# Tuning a nanobody loop against a Bacteroidota RNA-binding protein

The nanobody covers a mostly helical surface of an RNA-binding protein from Bacteroidota, where leucine, methionine, isoleucine and proline side chains lie among charged and polar ones. Every structure and outcome here is a computed prediction, with no binding experiment behind it.

Target sequence: MYKKKDDRKNESLELKDVIREMLQNYHIEEKFDHTRLLASWERLMGKPIASRTSKLFVKDNVLFVRLTSAPLKSEMNLNKAKVLDIFKKEFGEKVLKDIVFQ

Starting nanobody: QVQLQESGGGLVQAGGSLKLSCTASGLTSSIKAMGWFRQIARKKREFVASINVSDGSTNYLDSVKGRFIISRDDAKNTLYLQMNSLKPEDTAVYYCAASNNPLLSGLVFSYDYWGQGTQVTVSS

Computed backbone of the complex, before any changes:
Amino acid sequence: MYKKKDDRKNESLELKDVIREMLQNYHIEEKFDHTRLLASWERLMGKPIASRTSKLFVKDNVLFVRLTSAPLKSEMNLNKAKVLDIFKKEFGEKVLKDIVFQ
Amino acid sequence: QVQLQESGGGLVQAGGSLKLSCTASGLTSSIKAMGWFRQIARKKREFVASINVSDGSTNYLDSVKGRFIISRDDAKNTLYLQMNSLKPEDTAVYYCAASNNPLLSGLVFSYDYWGQGTQVTVSS
């Protein structure tokens, strides 16, 4: 009477728990990577670009950057691929899929 | 904190050569990249060449590649631009620039320090 059904229930509950824990750890690691990325903006881009940045955030693996200078915005858009590569080299190929300069 | 002084500009005939110099003074240990930009009258500043201070790697504007040579003398804190086979379209004010950040060396906004410029005029 005991065990066989309980053993399958225990295995199913363990698998559910492992999957939940993996998803939480993945989510935490992703948030840490984005936080580290945002903190690195001035170091990687330099003070002249950082001082002209009014808003900076990540959503859906896209880095959104609001710039206060139209000439800078134009220059950054022409160099989007290079900027994106800098972040991919620092934080991995999957950290960002795109950058948007506003 | 860093001062840049250009010299070596002037009038030269097409096909001729000039060598520009830029001496850096002040807190020069912070400099990670140096470059040359030029400004044709009433146009935006245009990247010409850059050099990474650490590894000596260089980048050039395509239209000057093979004609211009950027180099640096660490002991003298001096940047050079050897300009050969000059054309009238090379006529511009040439600016020396220095950056504390080597990563975006082709961008004007990556440079923290600027010289006052030196005129280069190429006659036909």
């Amino acid at each position: 009477m005991y065990k066989k059904k309980d053993d399958r229930k225990n295995e199913s509950l363990e698998l559910k728990d492992v999957i939940r824990e993996m998803l939480q750890n993945y989510h935490i690691e992703e948030k840490f990577d984005h936080t580290r990325l945002l903190a690195s903006w001035e170091r990687l881009m330099g003070k002249p670009i950082a001082s002209r940045t009014s808003k900076l955030f990540v959503k859906d693996n896209v880095l959104f950057v609001r710039l206060t200078s139209a000439p800078l915005k134009s220059e950054m858009n022409l160099n989007k691929a290079k900027v994106l590569d800098i972040f991919k080299k620092e934080f991995g190929e999957k950290v960002l899929k795109d950058i948007v300069f506003q | 904190q860093v001062q840049l002084q250009e010299s070596g500009g002037g009038l030269v005939q097409a096909g001729g050569s000039l060598k520009l110099s830029c001496t850096a003074s002040g807190l020069t240990s912070s400099i990670k990249a140096m470059g040359w930009f030029r400004q044709i009258a009433r146009k935006k500043r245009e990247f010409v060449a850059s050099i990474n201070v650490s590894d000596g790697s260089t980048n050039y504007l395509d239209s000057v590649k093979g004609r211009f040579i950027i180099s640096r003398d660490d002991a003298k804190n001096t940047l050079y631009l050897q300009m050969n086979s000059l054309k009238p379209e090379d006529t511009a004010v040439y600016y020396c620039a220095a950056s504390n950040n080597p990563l975006l060396s082709g961008l004007v906004f990556s440079y923290d320090y600027w010289g006052q410029g030196t005129q280069v005029t190429v006659s036909s």

Numbering runs sequentially along each chain and follows no antibody scheme. The binder meets the target through its third complementarity-determining loop, CDR3. Binder N101 hydrogen-bonds to the backbone of target R43 and L44, and the loop continues past target I86, E75 and P71 to P48. Each design is made from the template, meaning the best design so far, and is compared with it.

## 1. L104A

I'd call L104A a predicted loser for binding, by a wide margin. In the template, binder L104 nestles against target M45, K82, V83 and I86, a largely hydrophobic cluster. With alanine, the binder has no reliable modelled position. A lone methyl group probably cannot fill the space that leucine occupies. The starting design remains the template.

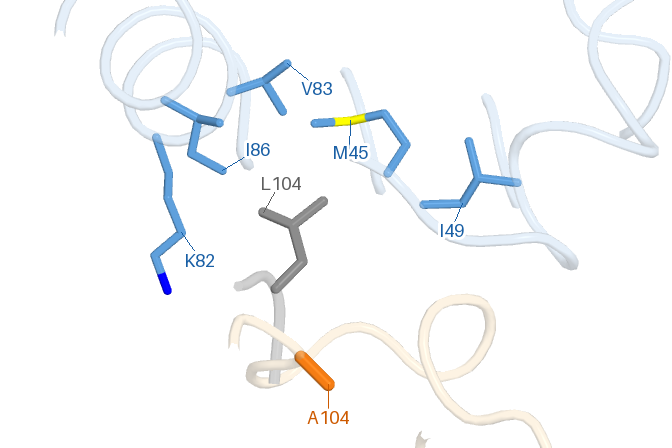
L104A is laid onto the earlier pose, with the old side chain gray, the new one orange, and target M45, I49, K82, V83 and I86 blue. Dashes in these pictures mark polar contacts in a single prediction; the text follows the consensus of the predictions, so the two can differ.

## 2. L107Q+V108I

The L107Q+V108I variant's predicted binding falls far below the template's. Binder L107 originally lies against target E75 and N79, while the backbone of binder V108 hydrogen-bonds to E75. The variant cannot be placed with confidence and is dropped. Glutamine may sacrifice useful nonpolar packing, but the bulkier isoleucine could also contribute.

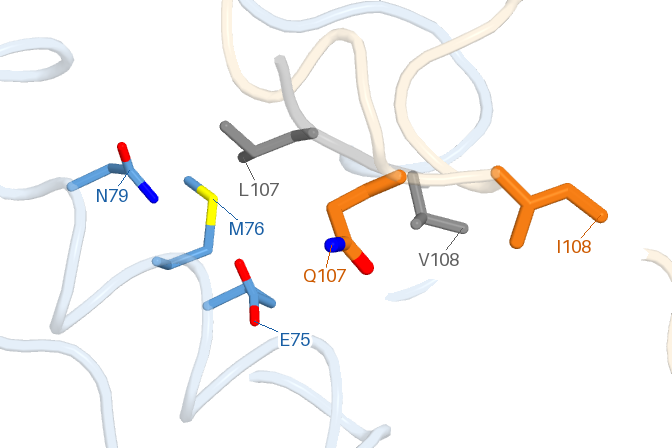
L107Q+V108I is shown beside target E75, M76 and N79.

## 3. V108H+F109V

Within the binder, V108H+F109V sharply decreases predicted affinity. The ring of binder F109 rests on target R52, P71 and L72 in the template, and no convincing complex emerges after the mutations. Valine is plausibly too short to cover that patch, although histidine might also disturb the backbone bond from position 108 to target E75. Neither mutation is kept.

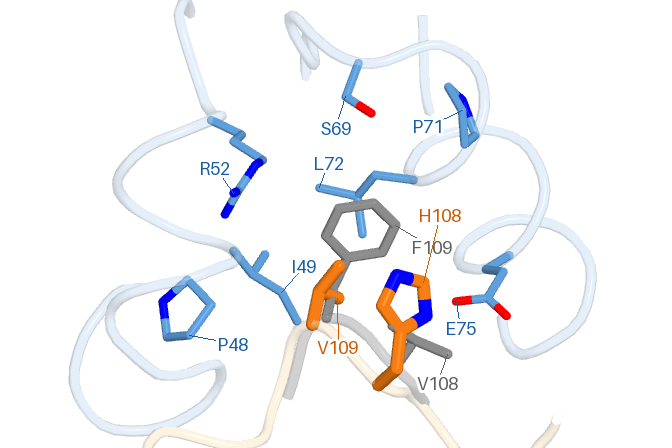
V108H+F109V appears with target residues including R52, P71, L72 and E75.

## 4. F109L+S110A

Applied to this binder, F109L+S110A is predicted to be detrimental to binding. Leucine at 109 still reaches target R52 and L72 but loses P71. Alanine at 110 sits against target I49, which serine only grazes.

The binder also shifts. Its N101 trades backbone partners, from target R43 and L44 to M45, and its P102 meets target I86. These new contacts apparently do not make up for the lost ones, so the template stands.

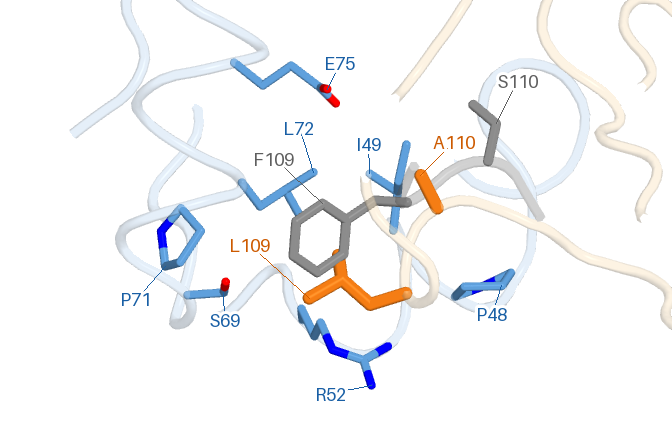
F109L+S110A is drawn with nearby target residues, including I49, R52, P71 and L72.

## 5. L107E+V108K

L107E+V108K is computed to be strongly unfavorable for binding. The template's contacts with target E75 and N79 give way to an uncertain arrangement. Glutamate at binder 107 would bring a negative charge close to target E75, so repulsion is a reasonable guess, though the lysine's effect cannot be separated out. Both mutations are discarded.

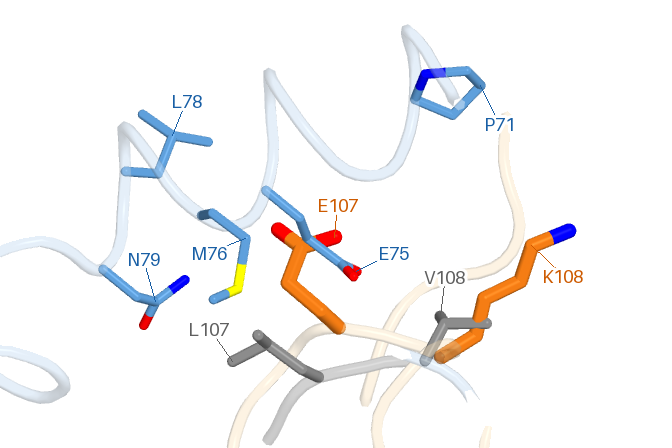
L107E+V108K is overlaid on the earlier pose near target P71, E75, M76, L78 and N79.

## 6. L104S+L107V

I'd call L104S+L107V a heavy loser in predicted binding. It shortens both the leucine facing target M45 and I86 and the leucine facing target E75 and N79, leaving no dependable pose. A small polar serine seems ill suited to the hydrophobic cluster, in line with L104A, but valine may share the blame. The template is unchanged.

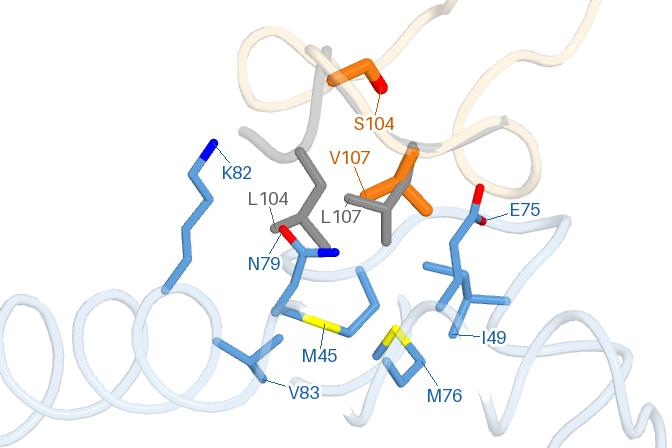
L104S+L107V is placed on the earlier pose among target residues including M45, E75, N79 and V83.

## 7. L103M+L104E

The L103M+L104E variant greatly underperforms the template in modelled binding. Binder L103 normally touches target L44 and I86, next to the cluster that holds binder L104. The variant's contacts cannot be read reliably. Burying a charged glutamate is generally costly and is the likelier problem, though methionine is not tested alone. The pair is set aside.

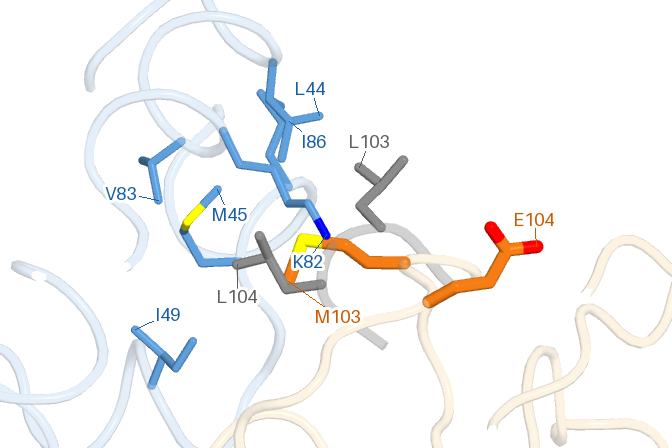
L103M+L104E is superimposed on the earlier pose with target L44, M45, I49, K82, V83 and I86.

## 8. L103P+S110T

Within the binder, L103P+S110T greatly lowers expected affinity. Before the change, binder L103 contacts target L44 and I86, and binder S110 only brushes target I49. Afterwards, no trustworthy placement is found. Proline may force an unsuitable backbone shape, or branched threonine may crowd the loop. The starting design is still the template.

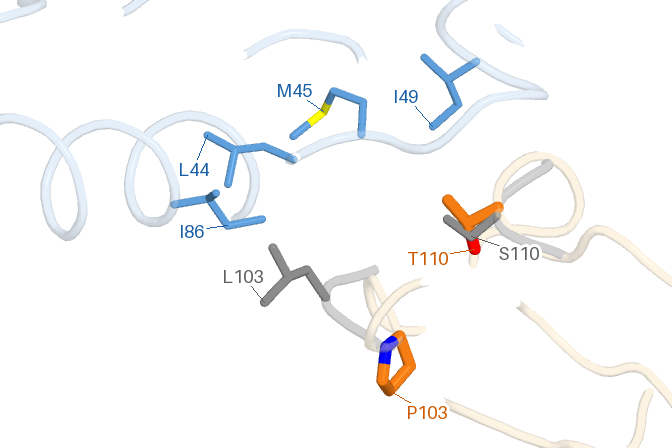
L103P+S110T is laid over the earlier pose beside target L44, M45, I49 and I86.

## 9. Y111M

Applied to this binder, Y111M is predicted to be beneficial for binding. Tyrosine and methionine both make only glancing contact with target P48, and elsewhere binder L104 loses its contact with target V83. The contacts do not explain the gain. Y111M is carried forward in the new template.

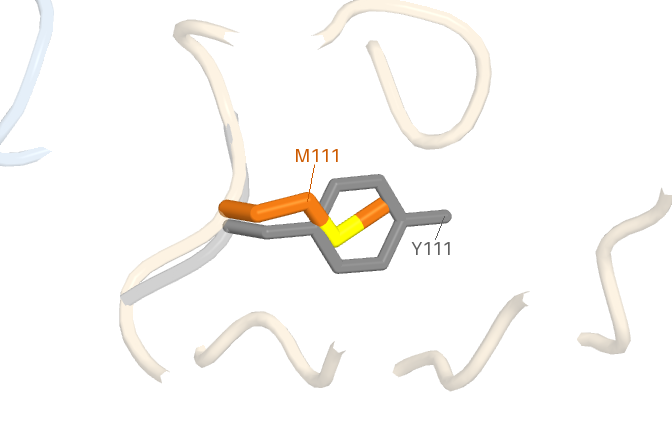
Y111M is shown with no target residue close enough to be drawn.

## 10. G106T+S110G

G106T+S110G is favorable for predicted binding. Threonine at 106 just reaches target K82, where glycine has no lasting contact. Glycine at 110 gives up serine's faint contact with target P48 and I49. Elsewhere, binder N101 loses its bond to target R43, binder L103 leaves target L44, and binder L104 leaves target K82.

These contacts offer no clear reason for the improvement. Moving a flexible glycine along the loop may let it settle more comfortably. Both mutations join Y111M in the template.

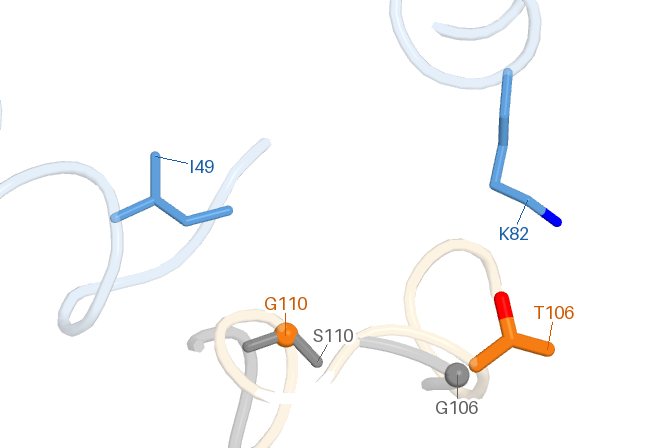
G106T+S110G appears alongside target I49 and K82.

## 11. T106Y+F109Y

I'd call T106Y+F109Y a loser, with a large drop in predicted binding. Tyrosine at 106 lies against target N79 and K82, making more contact than threonine does. Tyrosine at 109 retains target R52, P71 and L72 and the backbone bond to E75, but loses I49.

Extra bulk at 106 or the added hydroxyl at 109 could be responsible, and the contacts do not settle which. Neither mutation is kept.

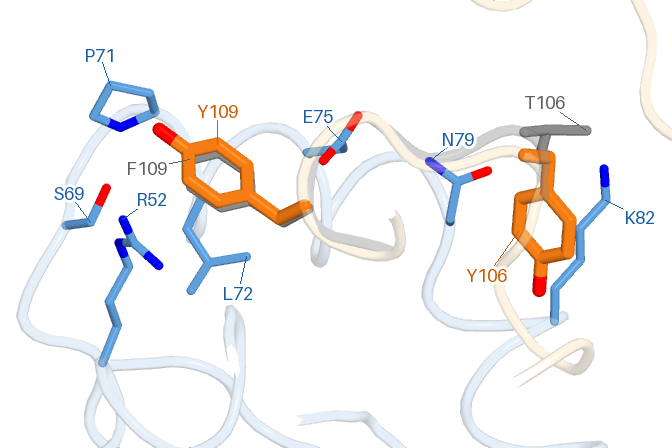
T106Y+F109Y is shown with target residues including R52, P71, L72, N79 and K82.

## 12. L107V

The L107V variant's computed binding trails far behind the template's. In this template, binder L107 spans target E75, N79 and K82, whereas valine reaches only E75. Both side chains are hydrophobic, so this single mutation points to length and shape. Even polar residues offer carbon atoms to pack against, and leucine seems to have the reach to use them. L107 stays.

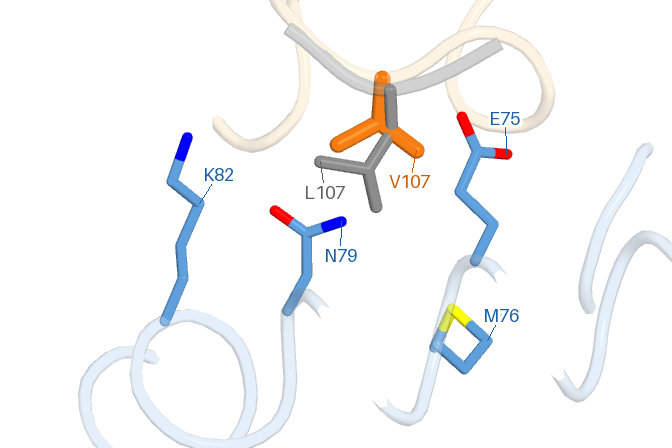
L107V is drawn next to target E75, M76, N79 and K82.

## 13. L103R+S105P

Within the binder, L103R+S105P increases predicted affinity. Arginine at 103 preserves leucine's contact with target I86, adds L44 and hydrogen-bonds to the backbone of target R43, despite the positive charge of R43 nearby. Binder N101 gains a bond to the backbone of target M45. Neither serine nor proline at 105 makes steady contact.

Arginine's long stem probably stands in for leucine while its tip supplies the hydrogen bond, and proline may stiffen the loop. The credit belongs to the pair, and both enter the template.

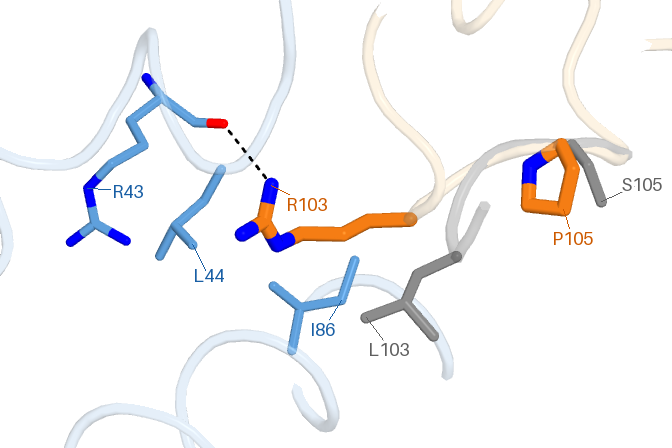
L103R+S105P is shown near target R43, L44 and I86.

## 14. D112N

Applied to this binder, D112N is predicted to be roughly neutral for binding. Aspartate and asparagine are similar in size, and both rest against target P48, suggesting that the negative charge matters little here. The template keeps D112.

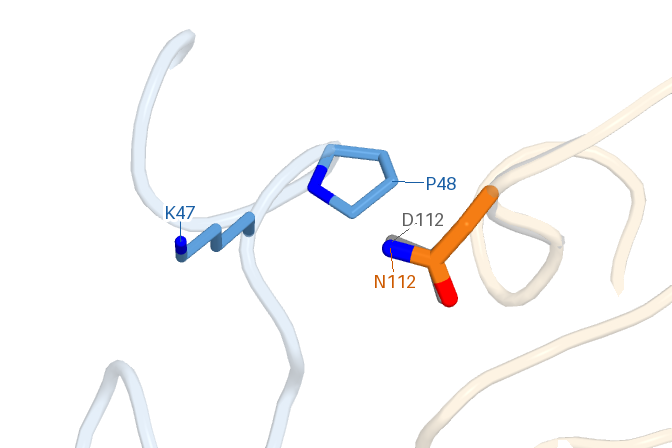
D112N appears beside target K47 and P48.

## 15. T106V+D112G

T106V+D112G is highly unfavorable for modelled binding. In the current template, binder T106 hydrogen-bonds to target K82. Valine lacks the hydroxyl and only skims target E75, N79 and K82. Glycine at 112 loses the contact with target P48, and binder R103 loses its bond to target R43. Either mutation could drive the decline, and neither is carried forward.

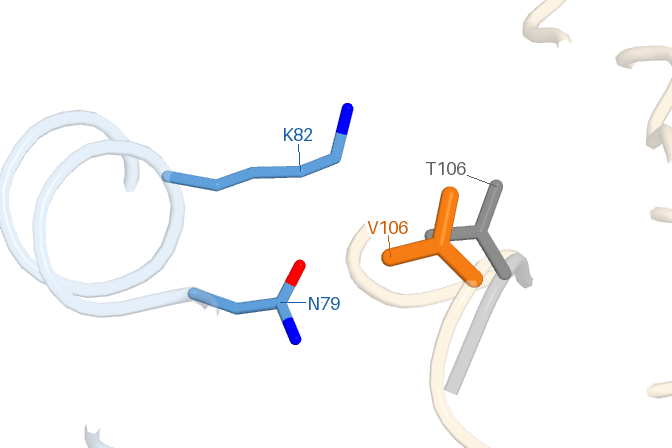
T106V is drawn with target N79 and K82.

## 16. L107S

I'd call L107S a loser by a large predicted margin. Leucine's contacts with target E75 and N79 disappear as the binder shifts, and serine instead touches target M45 and hydrogen-bonds to its backbone. Binder L104 picks up target I49, but binder N101 and R103 lose their bonds to target M45 and R43, respectively. As with valine, a shorter side chain seems unable to replace leucine's packing. The template is retained.

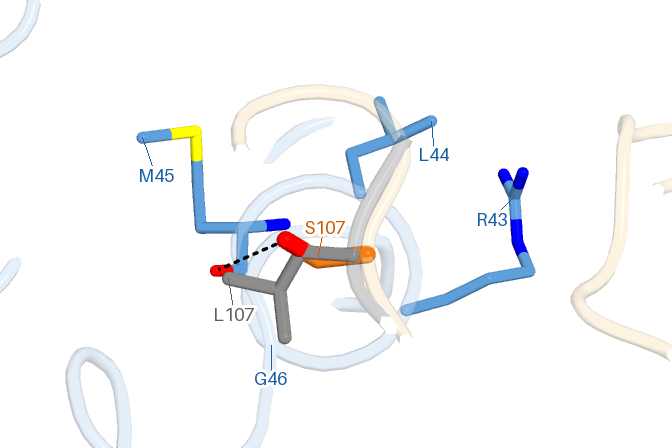
L107S is shown with the old binder laid onto the new pose, near target R43, L44, M45 and G46.

## The resulting nanobody

The best overall is design 13, which carries L103R+S105P+G106T+S110G+Y111M. Its predicted binding is far better than the starting nanobody's, and its interface is modelled with confidence.

Final sequence: QVQLQESGGGLVQAGGSLKLSCTASGLTSSIKAMGWFRQIARKKREFVASINVSDGSTNYLDSVKGRFIISRDDAKNTLYLQMNSLKPEDTAVYYCAASNNPRLPTLVFGMDYWGQGTQVTVSS

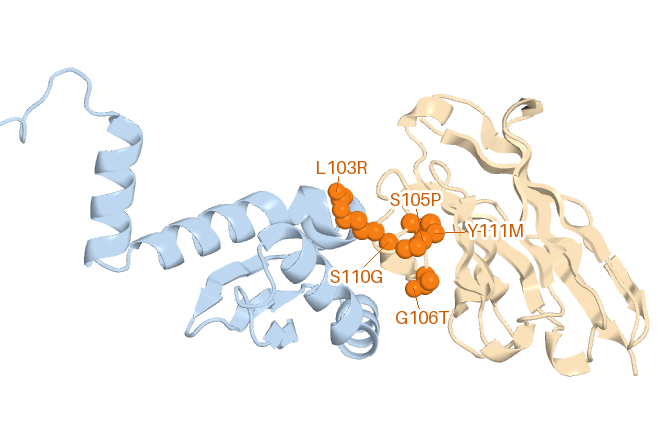
The whole final complex is shown with the target pale blue, the binder pale orange and the side chains that differ from the start as orange spheres.

## What this target wants from a binder

The predictions favor a CDR3 built around large hydrophobic side chains: L104 against target M45 and I86, L107 across target E75 and N79, and F109 over target R52, P71 and L72. Single mutations support both leucines, while the evidence for phenylalanine comes only from paired changes.

Around these, the predictions favor hydrogen bonds. Binder N101 and R103 engage the target backbone from R43 to M45, the small polar T106 bonds to target K82, and the backbones of binder V108 and F109 hold target E75. Either aspartate or asparagine at binder 112 suits target P48. Binder P105, G110 and M111 accompany gains with little or no target contact, though only M111 is tested alone.

The predictions argue most directly against shortening L104 or L107. They also disfavor designs that put a negative charge at either position, replace F109, place proline at 103, or remove both the hydroxyl at 106 and the side chain at 112.